# A nanobody against a Brachyspira PepSY-like domain

An exposed β-sheet that mixes charged, polar and hydrophobic side chains poses an awkward chemical problem: a binder must displace water from it without stranding polar groups or crowding like charges together. The target here, a putative beta-lactamase-inhibitor-like PepSY-like domain-containing protein from Brachyspira, presented such a surface to a nanobody. All structures and outcomes described were predicted by a model, and none was measured experimentally.

Target sequence: MTNSLNLFIKITPSQLPENIRRFIASNYSKAKIVYIDKVKDQYEIKLSNGTYINFDKNGAWNYISSDDKLSENILPKTIASKIKNIMKKYNNAYVFEISKRIEFYRIRLTNSLEICIKNNGQLIIA

Starting nanobody: DVQLVESGGGLVQPGGSLRLSCVASGFTFSTADMGWVRQAPGKGLEWVSYILSNGATIYADSVEGRFAISRDNAKNTLYLQMNRLKPEDTAVYYCAKEYPLFRGRGSPPEFIAGQGTQVTVSS

Folding the sequences together gives this model.
């Protein structure tokens, strides 16, 4: 790697920060942790239901994807409401990936549509 | 391997303009989200602008309306047009590509950046 070596360390669930464990228990109570990779105080958790979640050094998620439909409930309420309204146009599409960037969320749907929305709820149009 | 090479910086008076370029190699440029970050003397990194692979652009409030990010996928090149420059725009500007910390998974917040190009706005 030209910038730095990223060494992944497998850890056990008991080694996760408590706020991350609580997030998993609250939002994915019926799934089991398949693995946890750690690098530089950041974490990737794979769940038995096909979900991947990345957490930053403070224990806040910044990436989530799933083989199945993701709930908009993990998004701030105003953003989730706007996504729900946009989704009304798309009968057979659902959200499968959410990335939290510095100033916006990037939300990907199964029909190849990508929604980018600022933290204040403003849509970003190409 | 990923390489990002910034150029186009320099010394300019307040109100002036500069155009930064970043030539990229080692990855599929047309599908990558790209951005510019800057670091003023003695300060942390600040996001300036972001351009998604679909062409959508995002700007920090401090530069919106003055800066324009663009890309040329045929040349693997990212640009930042900087207009109406102010002394507070003085910084090293880095071209940035998201660097996945986790194998084959989404876009974690870590970024790979080039060596940077110095922009100095001074009378």
């Amino acid at each position: 790697m030209t910038n730095s070596l990223n060494l992944f360390i497998k850890i056990t669930p008991s080694q996760l920060p408590e706020n991350i464990r609580r997030f998993i228990a609250s939002n994915y109570s019926k799934a089991k942790i398949v693995y946890i990779d750690k690098v530089k105080d950041q974490y990737e958790i794979k769940l038995s239901n096909g979900t991947y979640i990345n957490f930053d050094k403070n224990g806040a998620w910044n990436y989530i994807s799933s083989d199945d439909k993701l709930s908009e409930n993990i998004l701030p309420k105003t953003i989730a409401s706007k996504i729900k309204n946009i989704m009304k146009k798309y009968n057979n599409a659902y959200v499968f990936e959410i990335s939290k960037r510095i100033e916006f969320y990037r939300i990907r749907l199964t029909n190849s549509l990508e929604i980018c929305i600022k933290n204040n709820g403003q849509l970003i149009i190409a | 391997d990923v390489q990002l090479v910034e150029s186009g910086g320099g010394l300019v008076q307040p109100g002036g303009s500069l155009r930064l370029s970043c030539v990229a190699s080692g990855f599929t440029f047309s599908t990558a989200d790209m951005g510019w970050v800057r670091q003023a003397p003695g300060k942390g990194l600040e996001w300036v602008s972001y351009i998604l692979s679909n062409g959508a652009t995002i700007y920090a409030d401090s530069v919106e309306g003055r800066f324009a990010i663009s890309r040329d996928n045929a040349k693997n090149t990212l640009y930042l047009q900087m207009n109406r420059l102010k002394p507070e725009d003085t910084a090293v500007y880095y071209c940035a590509k998201e660097y996945p910390l986790f194998r084959g998974r989404g876009s974690p917040p870590e970024f790979i950046a080039g060596q940077g190009t110095q922009v100095t706005v001074s009378s």

Numbering is sequential along each chain and follows no antibody scheme. Each candidate was built on and compared with the reference, the best design up to that point, and substitutions were always in the binder.

## CDR3, CDR2 and the adjoining framework

Candidate 1, F102→I in CDR3, was predicted to impair binding. Neither it nor the starting nanobody could be placed reliably on the target, so no contact explained the cost of trading an aromatic ring for a branched side chain. The starting design remained the reference.

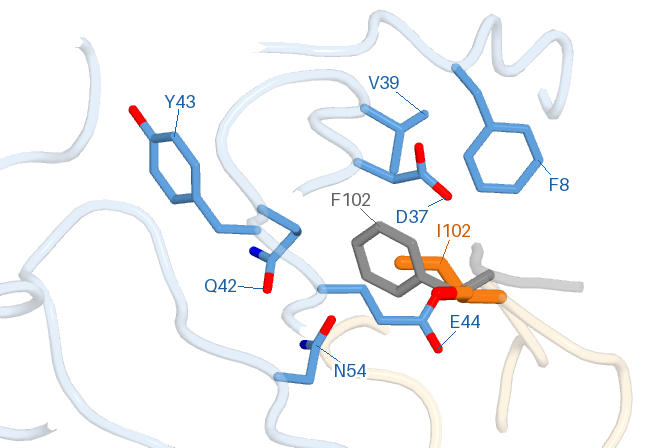
Binder F102→I near target F8, D37, V39 and Y43, with the old side chain gray, the new one orange and target residues blue. Dashes in these pictures mark polar contacts in a single prediction; the text goes by what most predictions agree on, which may be fewer bonds.

Candidate 2 combined A56→I and I58→V in CDR2 with P108→G and P109→Y in the framework beyond CDR3. It was predicted to improve binding and became the reference. A defined pose emerged, with binder I56 against target A126, binder V58 against target F104 and I124, and binder Y109 along target R101. Binder G108 made no lasting contact. Matching aliphatic side chains to a hydrophobic patch plausibly helped, but no single substitution could be credited.

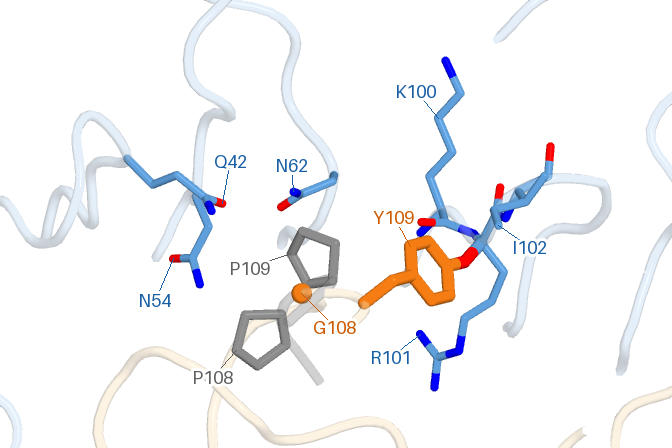
Binder P109→Y and P108→G, with target Q42, N62, R101 and I102.

Candidate 3 carried D33→N in CDR1, T57→H in CDR2, F102→L in CDR3 and S107→T in the framework. Together they were predicted to destabilize the complex severely, and the pose became uncertain. In the reference, binder D33 formed salt bridges with target R101 and R106, while binder F102 nestled among target F8, D37, V39, Q42, Y43 and E44. Binder T57 and S107 only grazed the surface, making the lost charge and ring the likelier causes.

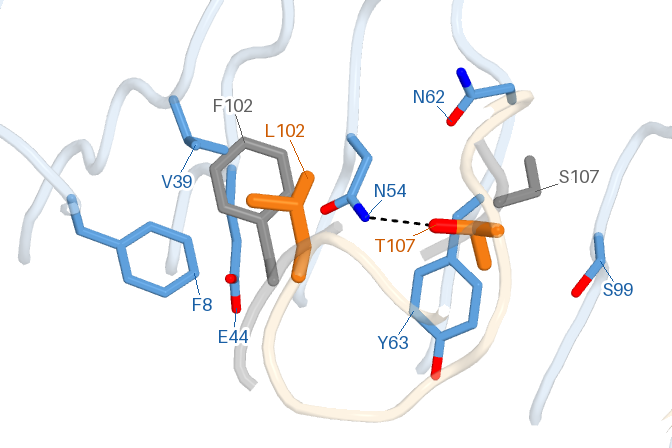
Binder F102→L and S107→T, with target F8, V39, E44 and Y63.

Candidate 4, the framework substitution R105→H, left predicted binding about the same and was not kept. Binder R105 had paired with target E44 and leaned on target Y52 and Y63, whereas histidine merely brushed target Y63, R101 and R106. Binder D61 also lost its hydrogen bond to target N120, and binder R103 lost both a salt bridge to target D37 and an unfavorable approach to target K10. The contacts did not explain why so much change cost so little.

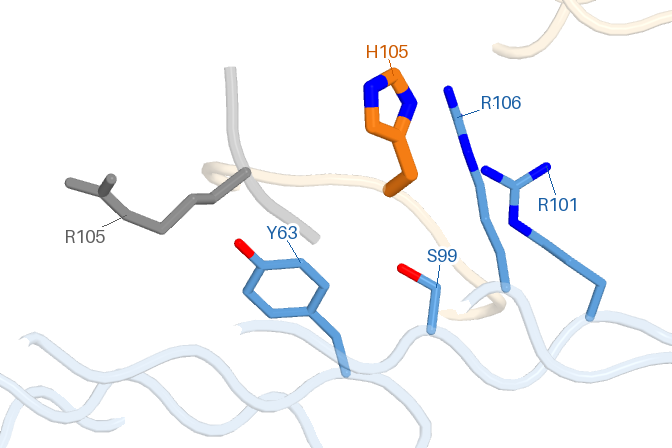
Binder R105→H, with the old binder laid onto the new pose beside target Y63, R101 and R106.

With F102→H, R103→K, G106→Q and E110→S, candidate 5 was predicted to impair binding. No reliable pose remained. Binder R103 had rested on target F8 and paired with target D37, binder G106 had skimmed target N54 and Y63, and binder E110 had lacked a steady partner. A more polar ring at binder position 102, or added bulk at 106, might have been responsible.

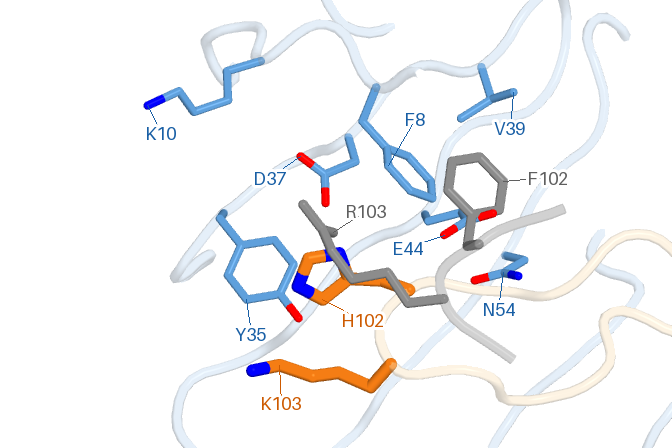
Binder F102→H and R103→K, with target F8, K10, D37 and E44.

Candidate 6 introduced L52→T and N54→E in CDR2 alongside S107→F and Y109→R. This set was predicted to destabilize the complex, and its placement was unresolved. Previously, binder L52 lay against target R106, and binder N54 hydrogen-bonded to target E114. In that pose, the new glutamate would have faced target E114 and the new arginine target R101, so charge repulsion was one possible explanation.

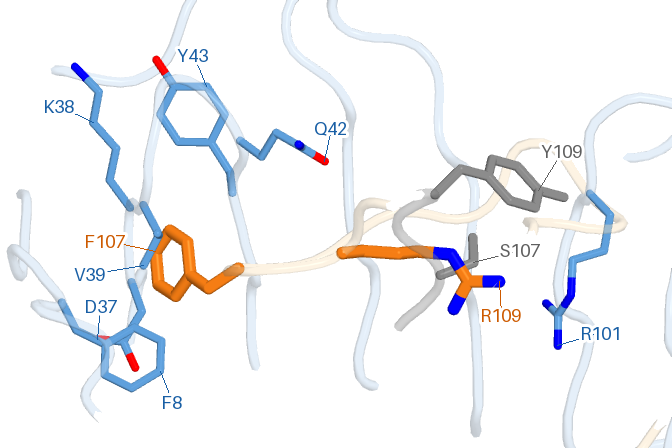
Binder Y109→R and S107→F, with the variant laid onto the earlier pose and target F8, V39, Q42 and R101 drawn.

For candidate 7, I56→S, V58→A, S107→P and Y109→P were predicted to impair binding greatly. The model no longer settled on a pose. Smaller CDR2 side chains would have covered less of target F104, I124 and A126, while the prolines restricted the backbone and removed the ring beside target R101. These effects could not be separated.

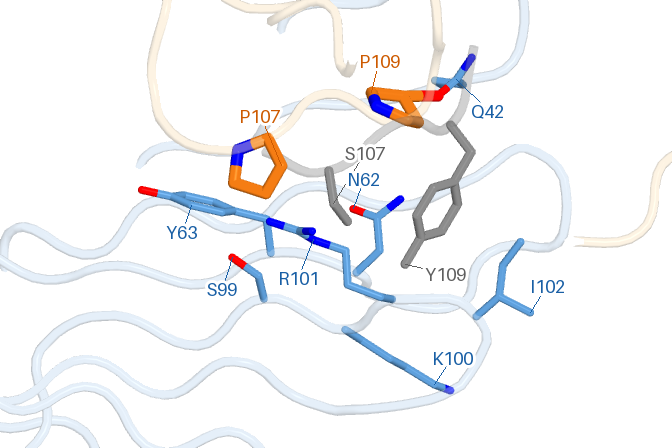
Binder S107→P and Y109→P, with target N62, Y63, K100 and R101.

Candidate 8, S107→G alone, made little difference to predicted binding. Serine had lightly touched target N54, N62, Y63, K100 and R101, and glycine kept only faint contact with target N54 and Y63. Binder R105 gained a backbone hydrogen bond to target Y63, and binder R103 no longer approached target K10, but candidate 2 remained the reference.

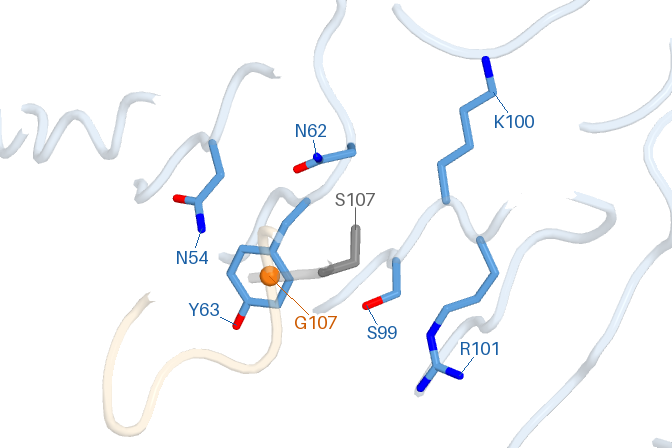
Binder S107→G, with target N54, N62, Y63 and R101.

Candidate 9 joined N54→Y and Y59→Q in CDR2 to F102→H and R105→L, and was predicted to destabilize the complex strongly. It had no dependable pose. The reference had hydrogen bonds from binder N54 to target E114 and from the backbone of binder Y59 to target K118. Disturbing these, replacing the phenyl ring or removing the charge facing target E44 could each have contributed.

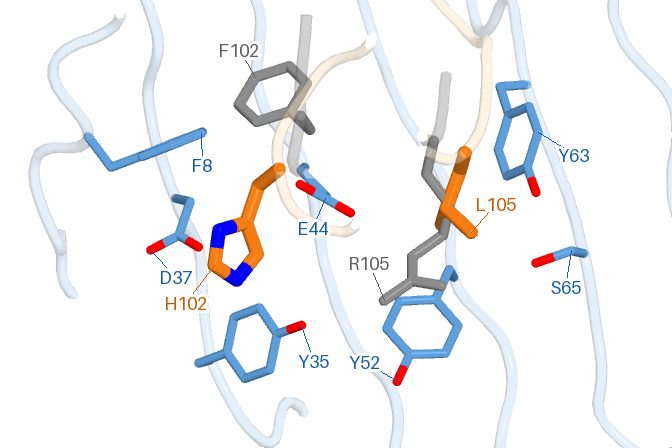
Binder F102→H and R105→L, with target F8, E44, Y52 and Y63.

## Around target R101 and across the sheet

Candidate 10, Y50→I in CDR2, was predicted to stabilize the complex and became the reference. Tyrosine had hydrogen-bonded to target R101 and pressed against target F104, and isoleucine retained only the hydrophobic contact. The smaller side chain may have left target R101 more room for other partners, though the contacts alone did not account for the gain.

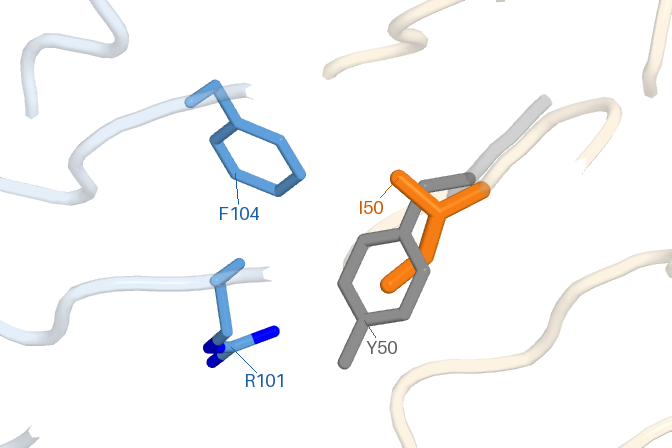
Binder Y50→I beside target R101 and F104.

Candidate 11 paired Y99→R in CDR3 with R103→Y. Predicted binding was essentially unchanged, and neither was retained. Binder position 99 only brushed target N6 with either residue. At binder position 103, salt bridges to target D37 and E44 gave way to a hydrogen bond to D37, perhaps offset by relief of repulsion from target K10. Binder I56 also lost contact with target E114.

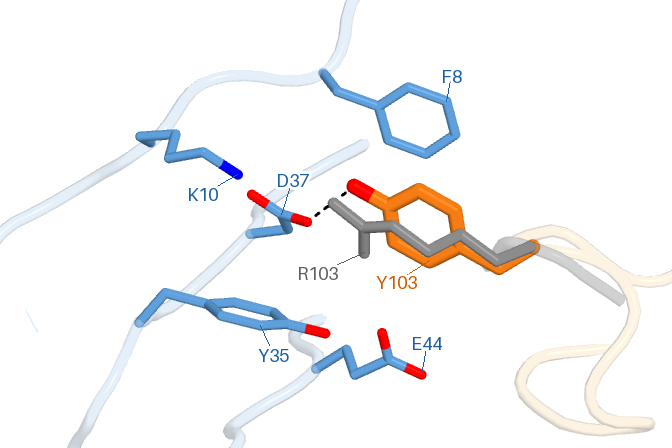
Binder R103→Y, with target K10, D37 and E44.

E110→D, in candidate 12, had no clear effect on predicted stability and was set aside. The shorter acid preserved a salt bridge to target K40 but lost a hydrogen bond to target S4. In possible compensation, the backbone of binder P100 gained one to target N6, and binder R103 no longer sat near target K10.

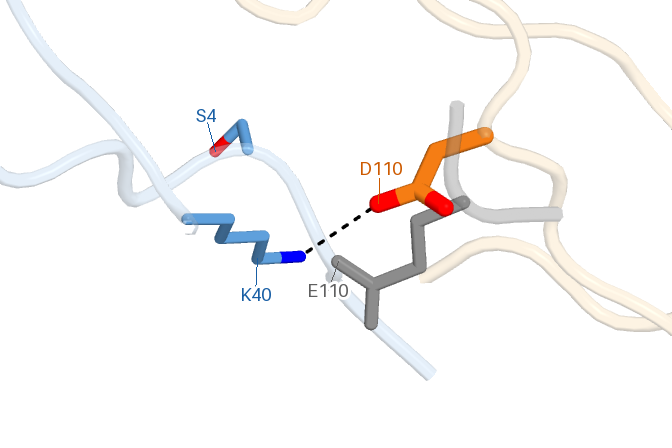
Binder E110→D, with target S4 and K40.

Candidate 13 repeated S107→G, now on the reference containing binder I50. It was predicted to improve binding and was carried forward. In this background the serine had lain against target R101. With glycine only skimming target N54, N62 and Y63, binder Y109 took up the packing on target R101, and the backbone of binder G108 hydrogen-bonded to target N62. Binder I56 lost contact with target E114. Glycine apparently let its neighbors settle, a benefit that depended on context, given the neutral result in candidate 8.

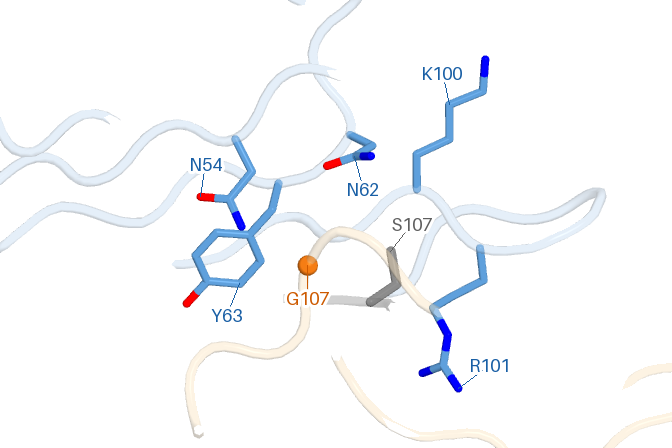
Binder S107→G, with target N54, N62, Y63, K100 and R101.

Candidate 14, D33→A in CDR1, was predicted to impair binding sharply. The salt bridges to target R101 and R106 disappeared, and alanine found no steady partner. Binder G106 also lost a backbone hydrogen bond to target S99. New contacts from binder I56, E64 and Y99 to target E114, Q122 and S4, respectively, did not compensate. This isolated substitution suggested that the target's arginines needed a nearby countercharge.

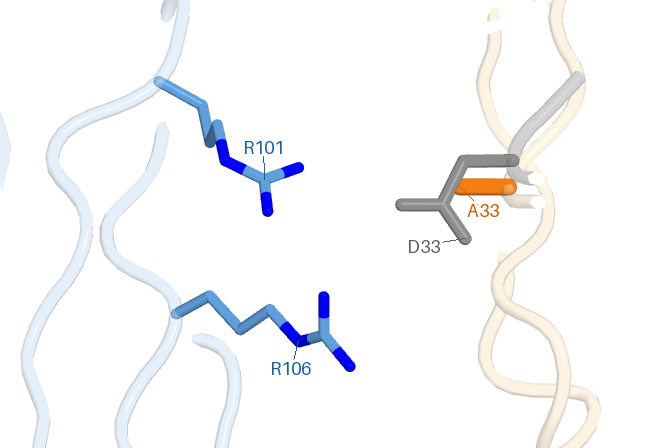
Binder D33→A beside target R101 and R106.

## The flanks of the interface

In candidate 15, I56→T left the predicted stability much as it was, and the reference stood. Isoleucine had packed against target C116 and A126, while the smaller, more polar threonine only grazed these and target I124. New hydrogen bonds from binder R105 to target Y52 and from binder E110 to target Q42 may have balanced the looser fit.

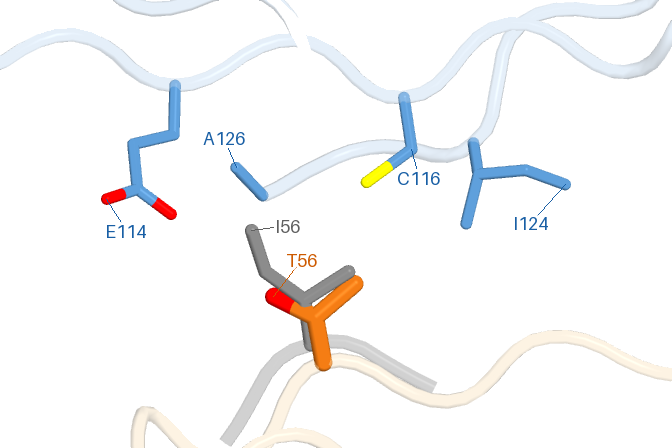
Binder I56→T, with target E114, C116, I124 and A126.

Candidate 16 combined L101→V in CDR3 with G108→P, and was predicted to stabilize the complex. Binder L101 had rested on target Q42, whereas valine met target V39. The restored proline fitted against target Q42 and N62, replacing glycine's backbone hydrogen bond to the latter. Binder F111 gained packing on target I102, and binder G106 lost its hydrogen bond to target S99. Closer packing plausibly outweighed the lost bonds, though neither substitution was tested alone. Both were kept.

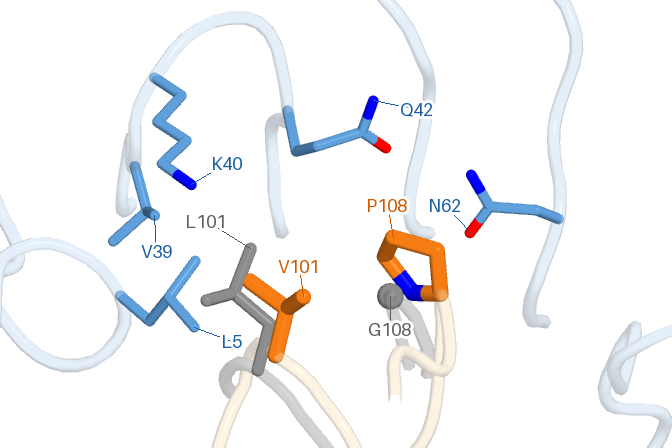
Binder L101→V and G108→P, with target V39, Q42 and N62.

## The whole interface

Candidate 16 was the best design overall and was predicted to bind far better than the start. It carried Y50→I, A56→I, I58→V, L101→V, S107→G and P109→Y.

Final nanobody: DVQLVESGGGLVQPGGSLRLSCVASGFTFSTADMGWVRQAPGKGLEWVSIILSNGITVYADSVEGRFAISRDNAKNTLYLQMNRLKPEDTAVYYCAKEYPVFRGRGGPYEFIAGQGTQVTVSS

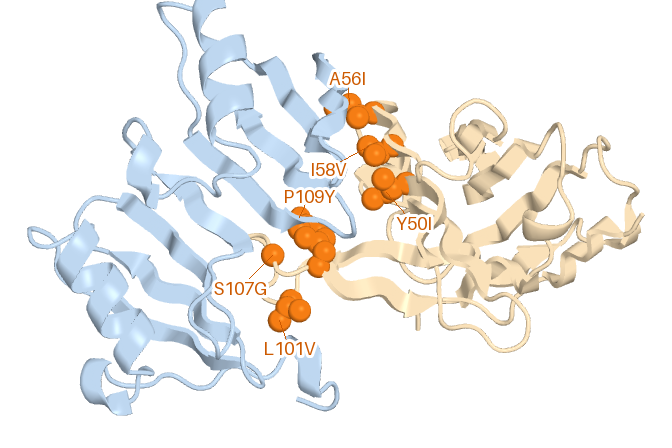
The final complex, with the target pale blue, the binder pale orange and side chains that differ from the start as orange spheres.

The predictions most clearly favored an acid at binder position 33, facing target R101, which binder E98 also engaged in the final model. They favored aliphatic residues at binder positions 50 and 58 over target F104, while position 56 tolerated threonine. Across the sheet, they favored keeping binder F102 in its broad contact around target F8, V39 and Y43. Every candidate replacing it fared worse, although only isoleucine was tried alone. Nearby, the preferred binder combination was a compact V101, a side-chain-free G107, a rigid P108 and an aromatic Y109.

Binder positions 99, 103, 105 and 110 each accepted a substitution with little predicted change, so not every salt bridge carried equal weight. The predictions argued against neutralizing binder D33 or replacing binder F102 and, more tentatively, against shrinking positions 56 and 58 together, adding bulk at 107, or placing like charges opposite target R101 and E114.